# Tuning a minibinder against a DUF4440 domain protein

The target was a DUF4440 domain-containing protein from Eubacteriales Family XII. Incertae Sedis.

Target sequence: MERSLDQIRKDIDKGNAKWIQAWKNQDSVALSNAFHPNGAILTDGGAMMHGRKEIAEGIGQTMKRIGRAVFTIETIDVYHVDGDIYEKGKYTLTTEHTEDSSGNFVVVWKYGEDGELYFYRDIGI

Starting binder: MSELEYMFKLLKKYEKDFSPESRKEFQELRDAYKKDPEESEGNFPIVFRRLVIILIKFLEDKKKQ

Every structure and binding outcome here was computed, and none was measured in an experiment.

## 1. Glu60 to Phe

With binder Glu60 changed to Phe, predicted binding was lower. The glutamate, on helix 3, had formed a salt bridge with target Lys88, which an uncharged ring cannot do. The mutant could not be placed reliably, so the starting binder remained the template, the best design so far.

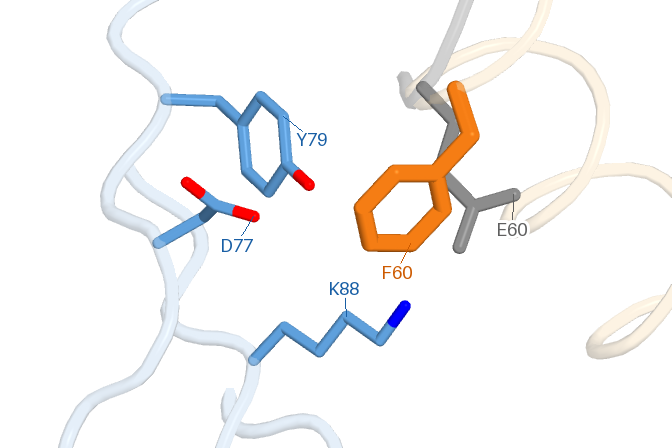
Glu60 to Phe overlaid on the earlier pose near target Asp77, Tyr79 and Lys88, with the old side chain gray, the new one orange and target residues blue. Each close-up shows one of several predicted models, with close polar atoms joined by dashes; only those that persist from model to model count as bonds in the text.

## 2. Leu59 to Val

The Leu59 to Val design was predicted to perform worse than the template. This helix 3 leucine had rested against target Tyr79 and Tyr86, and without it the binding mode became uncertain. Valine is shorter and less comfortable in a helix, and either could have mattered. Leucine stayed.

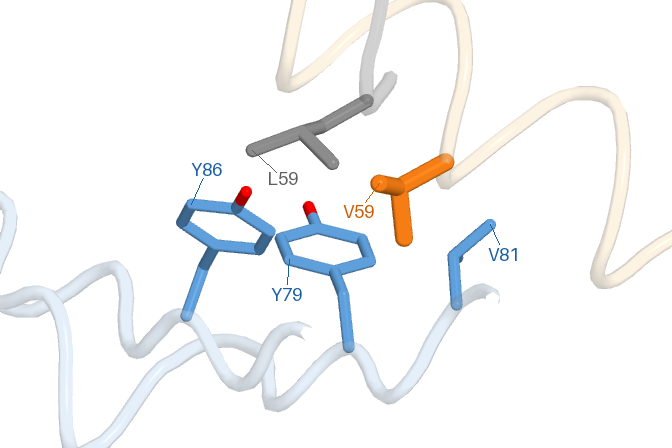
Leu59 to Val beside target Tyr79, Val81 and Tyr86.

## 3. Tyr14 to His and Leu59 to Val

Changing Tyr14 to His and Leu59 to Val together was expected to compromise binding. On helix 1, Tyr14 had touched target Val81 and Asp82 and hydrogen-bonded to Asp84 and the Val81 backbone. No dependable pose emerged, and the pair was dropped. Valine had already hurt alone, so histidine's effect remained unknown.

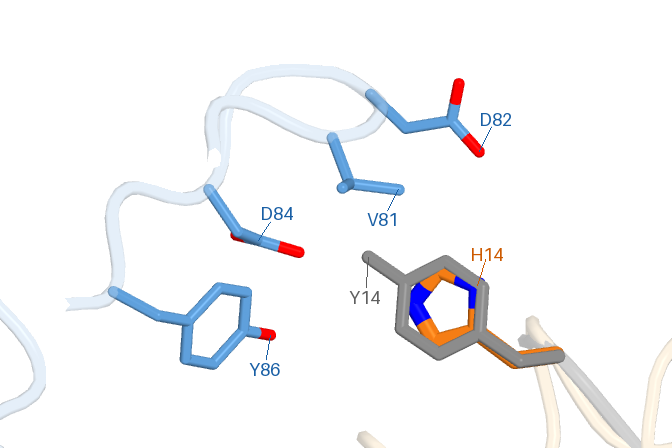
Tyr14 to His overlaid on the earlier pose near target Val81, Asp82, Asp84 and Tyr86.

## 4. Glu3 to Asn

Relative to the template, Glu3 to Asn strengthened the predicted association. The helix 1 glutamate had contacted target Met48 and formed a salt bridge with Arg121. Asparagine instead lay against target Leu42 and hydrogen-bonded to the Thr43 backbone, while binder Tyr14 lost touch with target Asp82.

A neutral amide can both donate and accept hydrogen bonds, which may suit this stretch of backbone better than a carboxylate. This design became the template.

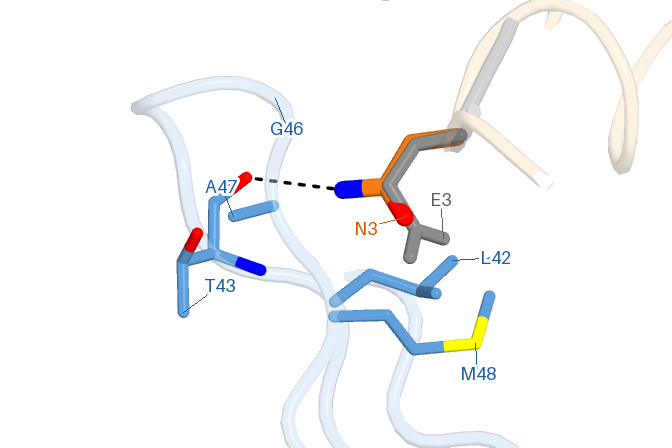
Glu3 to Asn near target Leu42, Thr43 and Met48, with the old binder overlaid on the new pose.

## 5. Tyr14 to Lys

Mutating Tyr14 to Lys kept the modelled grip about as it was. In this template, the tyrosine had contacted target Val81 and Tyr86 and hydrogen-bonded to Asp84 and Tyr86. Lysine formed salt bridges with target Asp82 and Asp84, but binder Lys13 lost its own bridge to Asp84. The gains and losses apparently cancelled, and the template was unchanged.

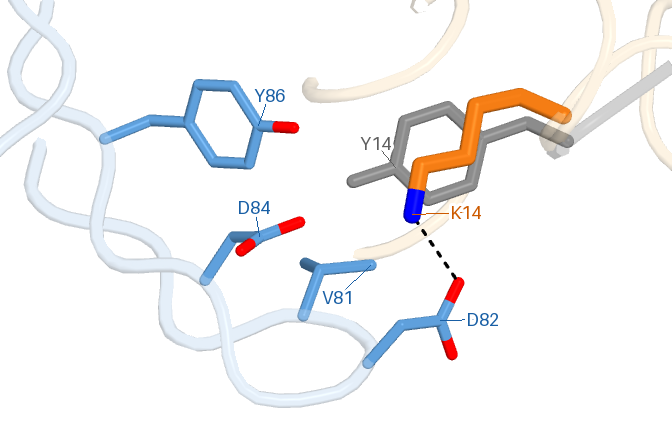
Tyr14 to Lys among target Val81, Asp82, Asp84 and Tyr86.

## 6. Leu59 to Tyr

Leu59 to Tyr weakened the predicted interaction. The binder adopted a different pose, in which residue 59 left target Tyr79 and Tyr86, lay against Leu42, Gly46 and Ala47, and hydrogen-bonded to the Thr43 backbone. The ring may have fitted the original site poorly, making the new contacts a symptom of displacement. The mutation was discarded.

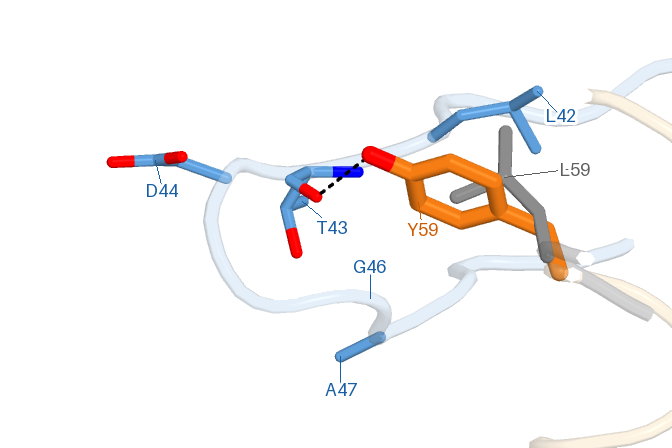
Leu59 to Tyr near target Leu42, Thr43, Gly46 and Ala47, with the old binder overlaid on the new pose.

## 7. Asn3 to Gln

For Asn3 to Gln, computed binding held roughly steady. The longer amide kept the contact with target Leu42, added Met48, and moved its hydrogen bond from the backbone of Thr43 to that of Asp122. Either amide could apparently find a backbone partner here. Asparagine was retained.

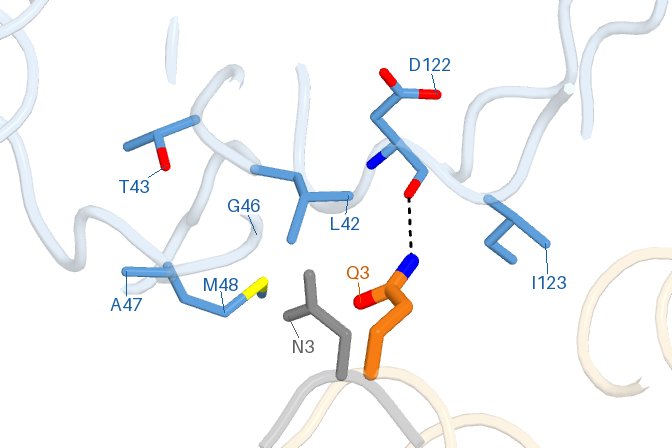
Asn3 to Gln near target Leu42, Thr43, Met48 and Asp122.

## 8. Phe44 to Tyr and Leu59 to Thr

The design combining Phe44 to Tyr with Leu59 to Thr was predicted to perform far worse than the template. On helix 3, Phe44 had leaned on target Asp44, and Leu59 on Tyr79 and Tyr86. The double mutant had no trustworthy pose and was dropped. Threonine, short and branched like valine but polar, was the likelier cause, though this design could not separate the two.

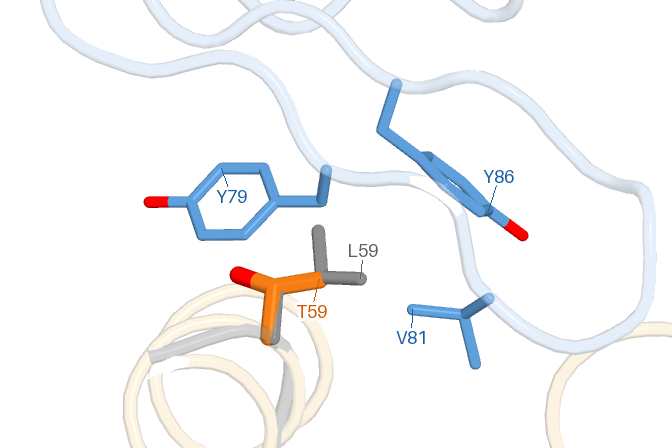
Leu59 to Thr overlaid on the earlier pose near target Tyr79, Val81 and Tyr86.

## 9. Leu59 to Met

Leu59 to Met was expected to compromise binding severely. Methionine is hydrophobic and close to leucine in size, yet no convincing complex was found to show it meeting target Tyr79 and Tyr86. That suggested the site depended on leucine's particular shape as well as its hydrophobicity. Leucine stayed.

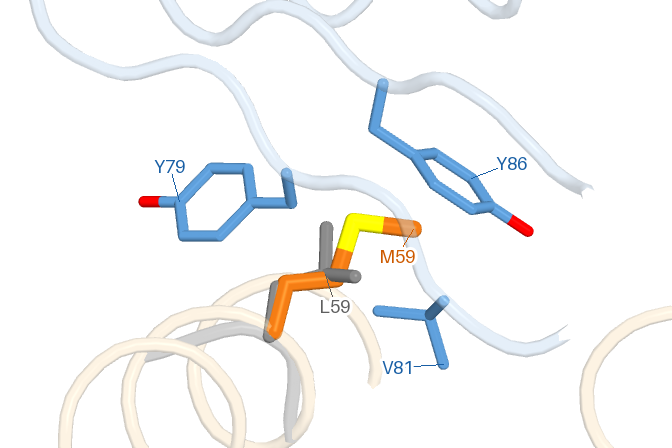
Leu59 to Met overlaid on the earlier pose near target Tyr79, Val81 and Tyr86.

## 10. Tyr6 to Ile

Relative to the template, Tyr6 to Ile greatly strengthened the predicted association. The helix 1 tyrosine had lain against target Arg121, whereas isoleucine met Leu42. Binder Asn3 also gained a hydrogen bond to the backbone of target Ala47, although binder Asp17 came close to the similarly charged target Asp82.

A compact aliphatic side chain pairs well with leucine and may have let the helix seat better. This design became the template.

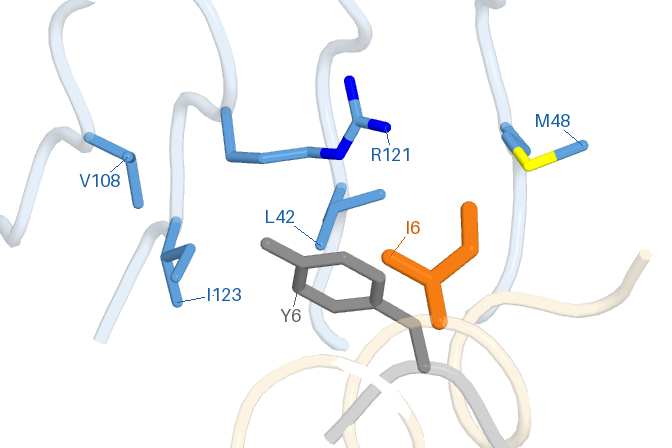
Tyr6 to Ile near target Leu42, Val108 and Arg121.

## 11. Asn3 to Trp

Mutating Asn3 to Trp loosened the modelled grip drastically. Asparagine had touched target Leu42 and hydrogen-bonded to the Ala47 backbone. With tryptophan, the binder's position became uncertain, perhaps because a bulky indole could not sit as close to that backbone as an amide. The mutation was discarded.

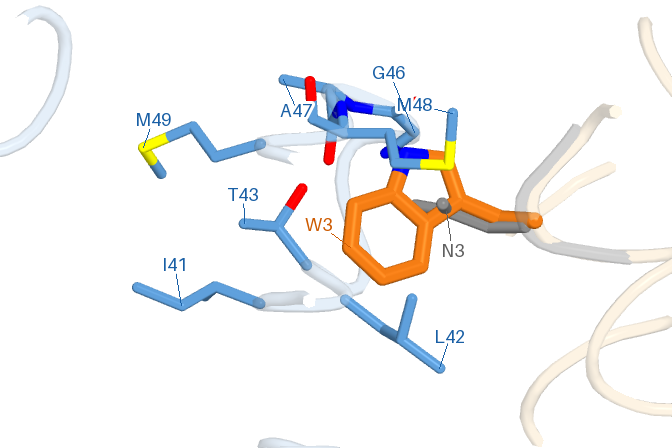
Asn3 to Trp overlaid on the earlier pose near target Leu42, Thr43 and Ala47.

## 12. Leu59 to Trp

Leu59 to Trp greatly weakened the predicted interaction. Leucine's fit against target Tyr79 and Tyr86 gave way to no reliable arrangement at all. Smaller, similar-sized and larger replacements had now all fared worse, pointing to a tight shape requirement. The template was unchanged.

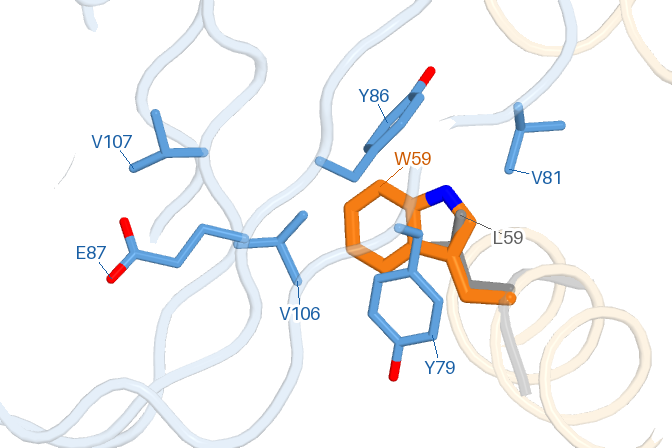
Leu59 to Trp overlaid on the earlier pose near target Tyr79, Tyr86 and Val106.

## 13. Tyr14 to Lys and Ile56 to Leu

With Tyr14 changed to Lys and Ile56 to Leu, predicted binding was higher. Lysine gave up tyrosine's contacts with target Tyr86, but formed a salt bridge with Asp84 and a hydrogen bond to the Val81 backbone. On helix 3, residue 56 switched from target Val106 to Ile125. Binder Leu55 picked up target Val106, binder Phe58 moved from target Val81 to Tyr86, and binder Glu60 lost its bridge to target Lys88.

Lys14 alone had been neutral on an earlier template, hinting that the helix 3 repacking mattered, but Leu56 was never tried alone. Both mutations were carried forward.

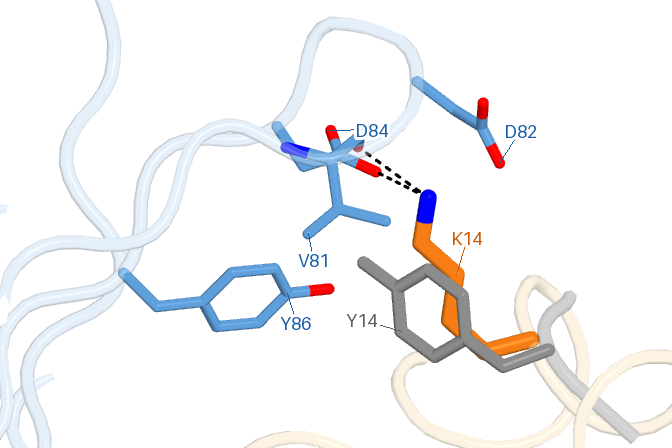
Tyr14 to Lys among target Val81, Asp82, Asp84 and Tyr86.

## 14. Phe44 to Tyr

The Phe44 to Tyr design was predicted to outperform the template. The ring kept its contacts with the target's Asp44, Gly45 and Gly46 loop and added a hydrogen bond to the Thr43 backbone. Glycine-rich loops leave their backbone accessible, so the extra hydroxyl plausibly explained the gain. This also cast more suspicion on threonine in design 8. Tyr44 joined the template.

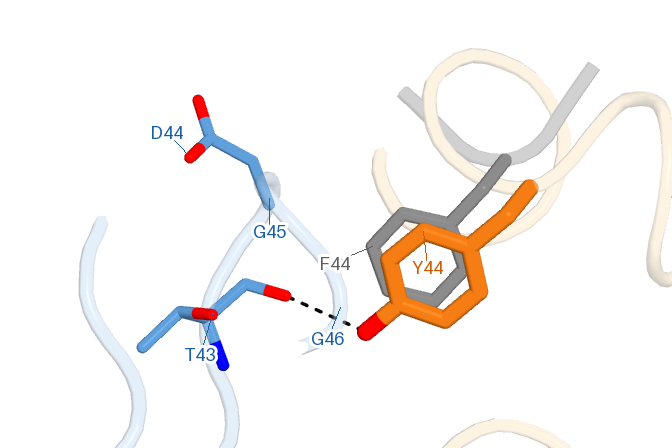
Phe44 to Tyr beside target Thr43, Asp44, Gly45 and Gly46.

## 15. Leu10 to Ala

Leu10 to Ala was expected to impair binding badly. The helix 1 leucine had reached target Val108, while alanine made no consistent target contact. Binder Lys63 gained a contact with target Tyr79, but that probably could not offset a gap in the hydrophobic interface. Leucine stayed.

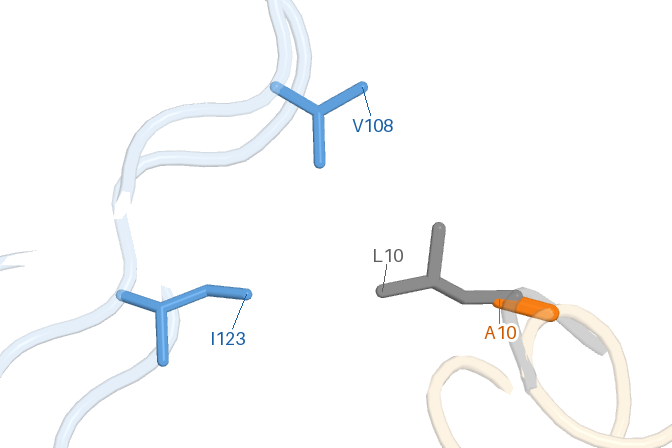
Leu10 to Ala near target Val108 and Ile123.

## 16. Asp17 to Glu

Relative to the template, Asp17 to Glu barely altered the predicted association. Both versions of this helix 1 residue placed a negative charge near target Asp82, so any repulsion presumably persisted. Aspartate was retained.

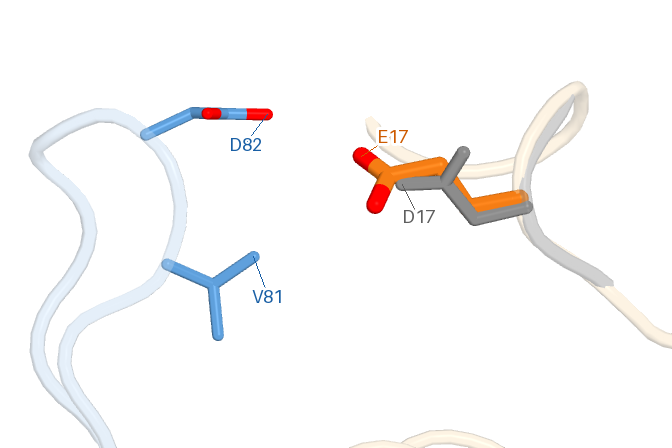
Asp17 to Glu near target Val81 and Asp82.

## 17. Asn3 to Glu

Mutating Asn3 to Glu loosened the modelled grip sharply. Asparagine had touched target Leu42 and hydrogen-bonded to His50 and the Ala47 backbone. Glutamate restored the original salt bridge to target Arg121, and the pose shifted. Binder Met1 lost its backbone hydrogen bond to target His50, and binder Ile6 left target Leu42 and His50.

Binder Tyr44 gained contacts with target Leu42 and Met48, and binder Pro45 with target Gly46, but these apparently did not make up for unseating helix 1. Asparagine stayed.

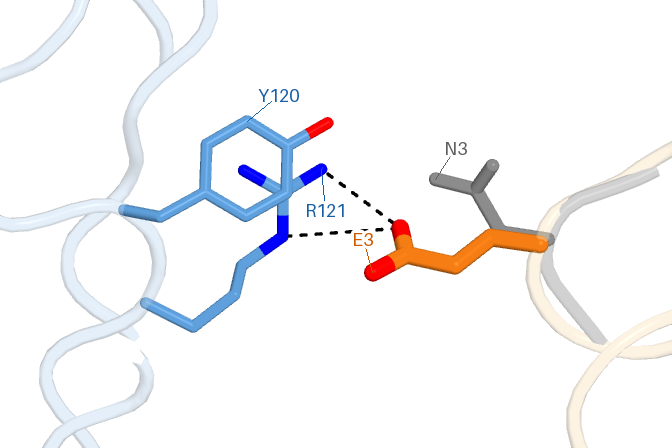
Asn3 to Glu near target Tyr120 and Arg121, with the old binder overlaid on the new pose.

## 18. Lys62 to Tyr

Lys62 to Tyr left the predicted interaction essentially alone. This helix 3 position kept its contact with target Val81, added Tyr79 and hydrogen-bonded to the His80 backbone, while binder Lys14 gained a contact with target Tyr86. The contacts did not explain why these additions brought no benefit. The template was unchanged.

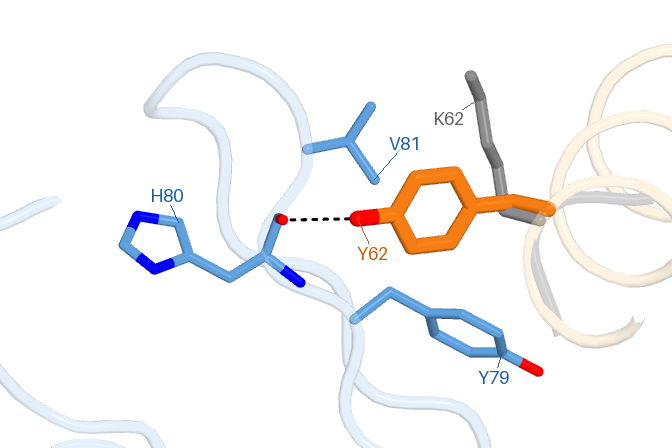
Lys62 to Tyr beside target Tyr79, His80 and Val81.

## The final design and what the target favored

The best overall was design 14, which carried Glu3 to Asn, Tyr6 to Ile, Tyr14 to Lys, Phe44 to Tyr and Ile56 to Leu. It was predicted to bind far better than the starting binder, with a confidently modelled interface.

Final binder: MSNLEIMFKLLKKKEKDFSPESRKEFQELRDAYKKDPEESEGNYPIVFRRLVIILLKFLEDKKKQ

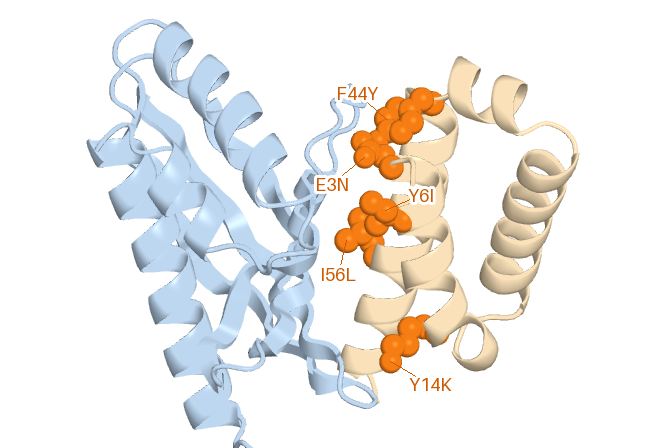
The whole final complex, with the target pale blue, the binder pale orange and side chains that differ from the start as orange spheres.

On binder helix 1, the predictions favored a neutral amide at position 3, a compact hydrophobe such as isoleucine at 6 against target Leu42, and leucine at 10 to reach target Val108. Lysines at binder positions 13 and 14 complemented target Asp84, although Lys14 showed no advantage alone.

On helix 3, they favored tyrosine at 44, to reach the backbone of the target's Thr43 to Gly46 loop, and above all leucine at 59, against target Tyr79, Tyr86 and Val106. Binder Phe48, Val52, Leu55, Leu56 and Phe58 filled out the hydrophobic face, and binder Lys63 paired with target Asp77, but none was tested individually.

The predictions argued against replacing binder Leu59, shrinking Leu10 to alanine, or placing tryptophan or glutamate at 3 or phenylalanine at 60. Extra contacts did not guarantee an improvement, and those gained through a changed pose at positions 3 and 59 came with weaker predicted binding.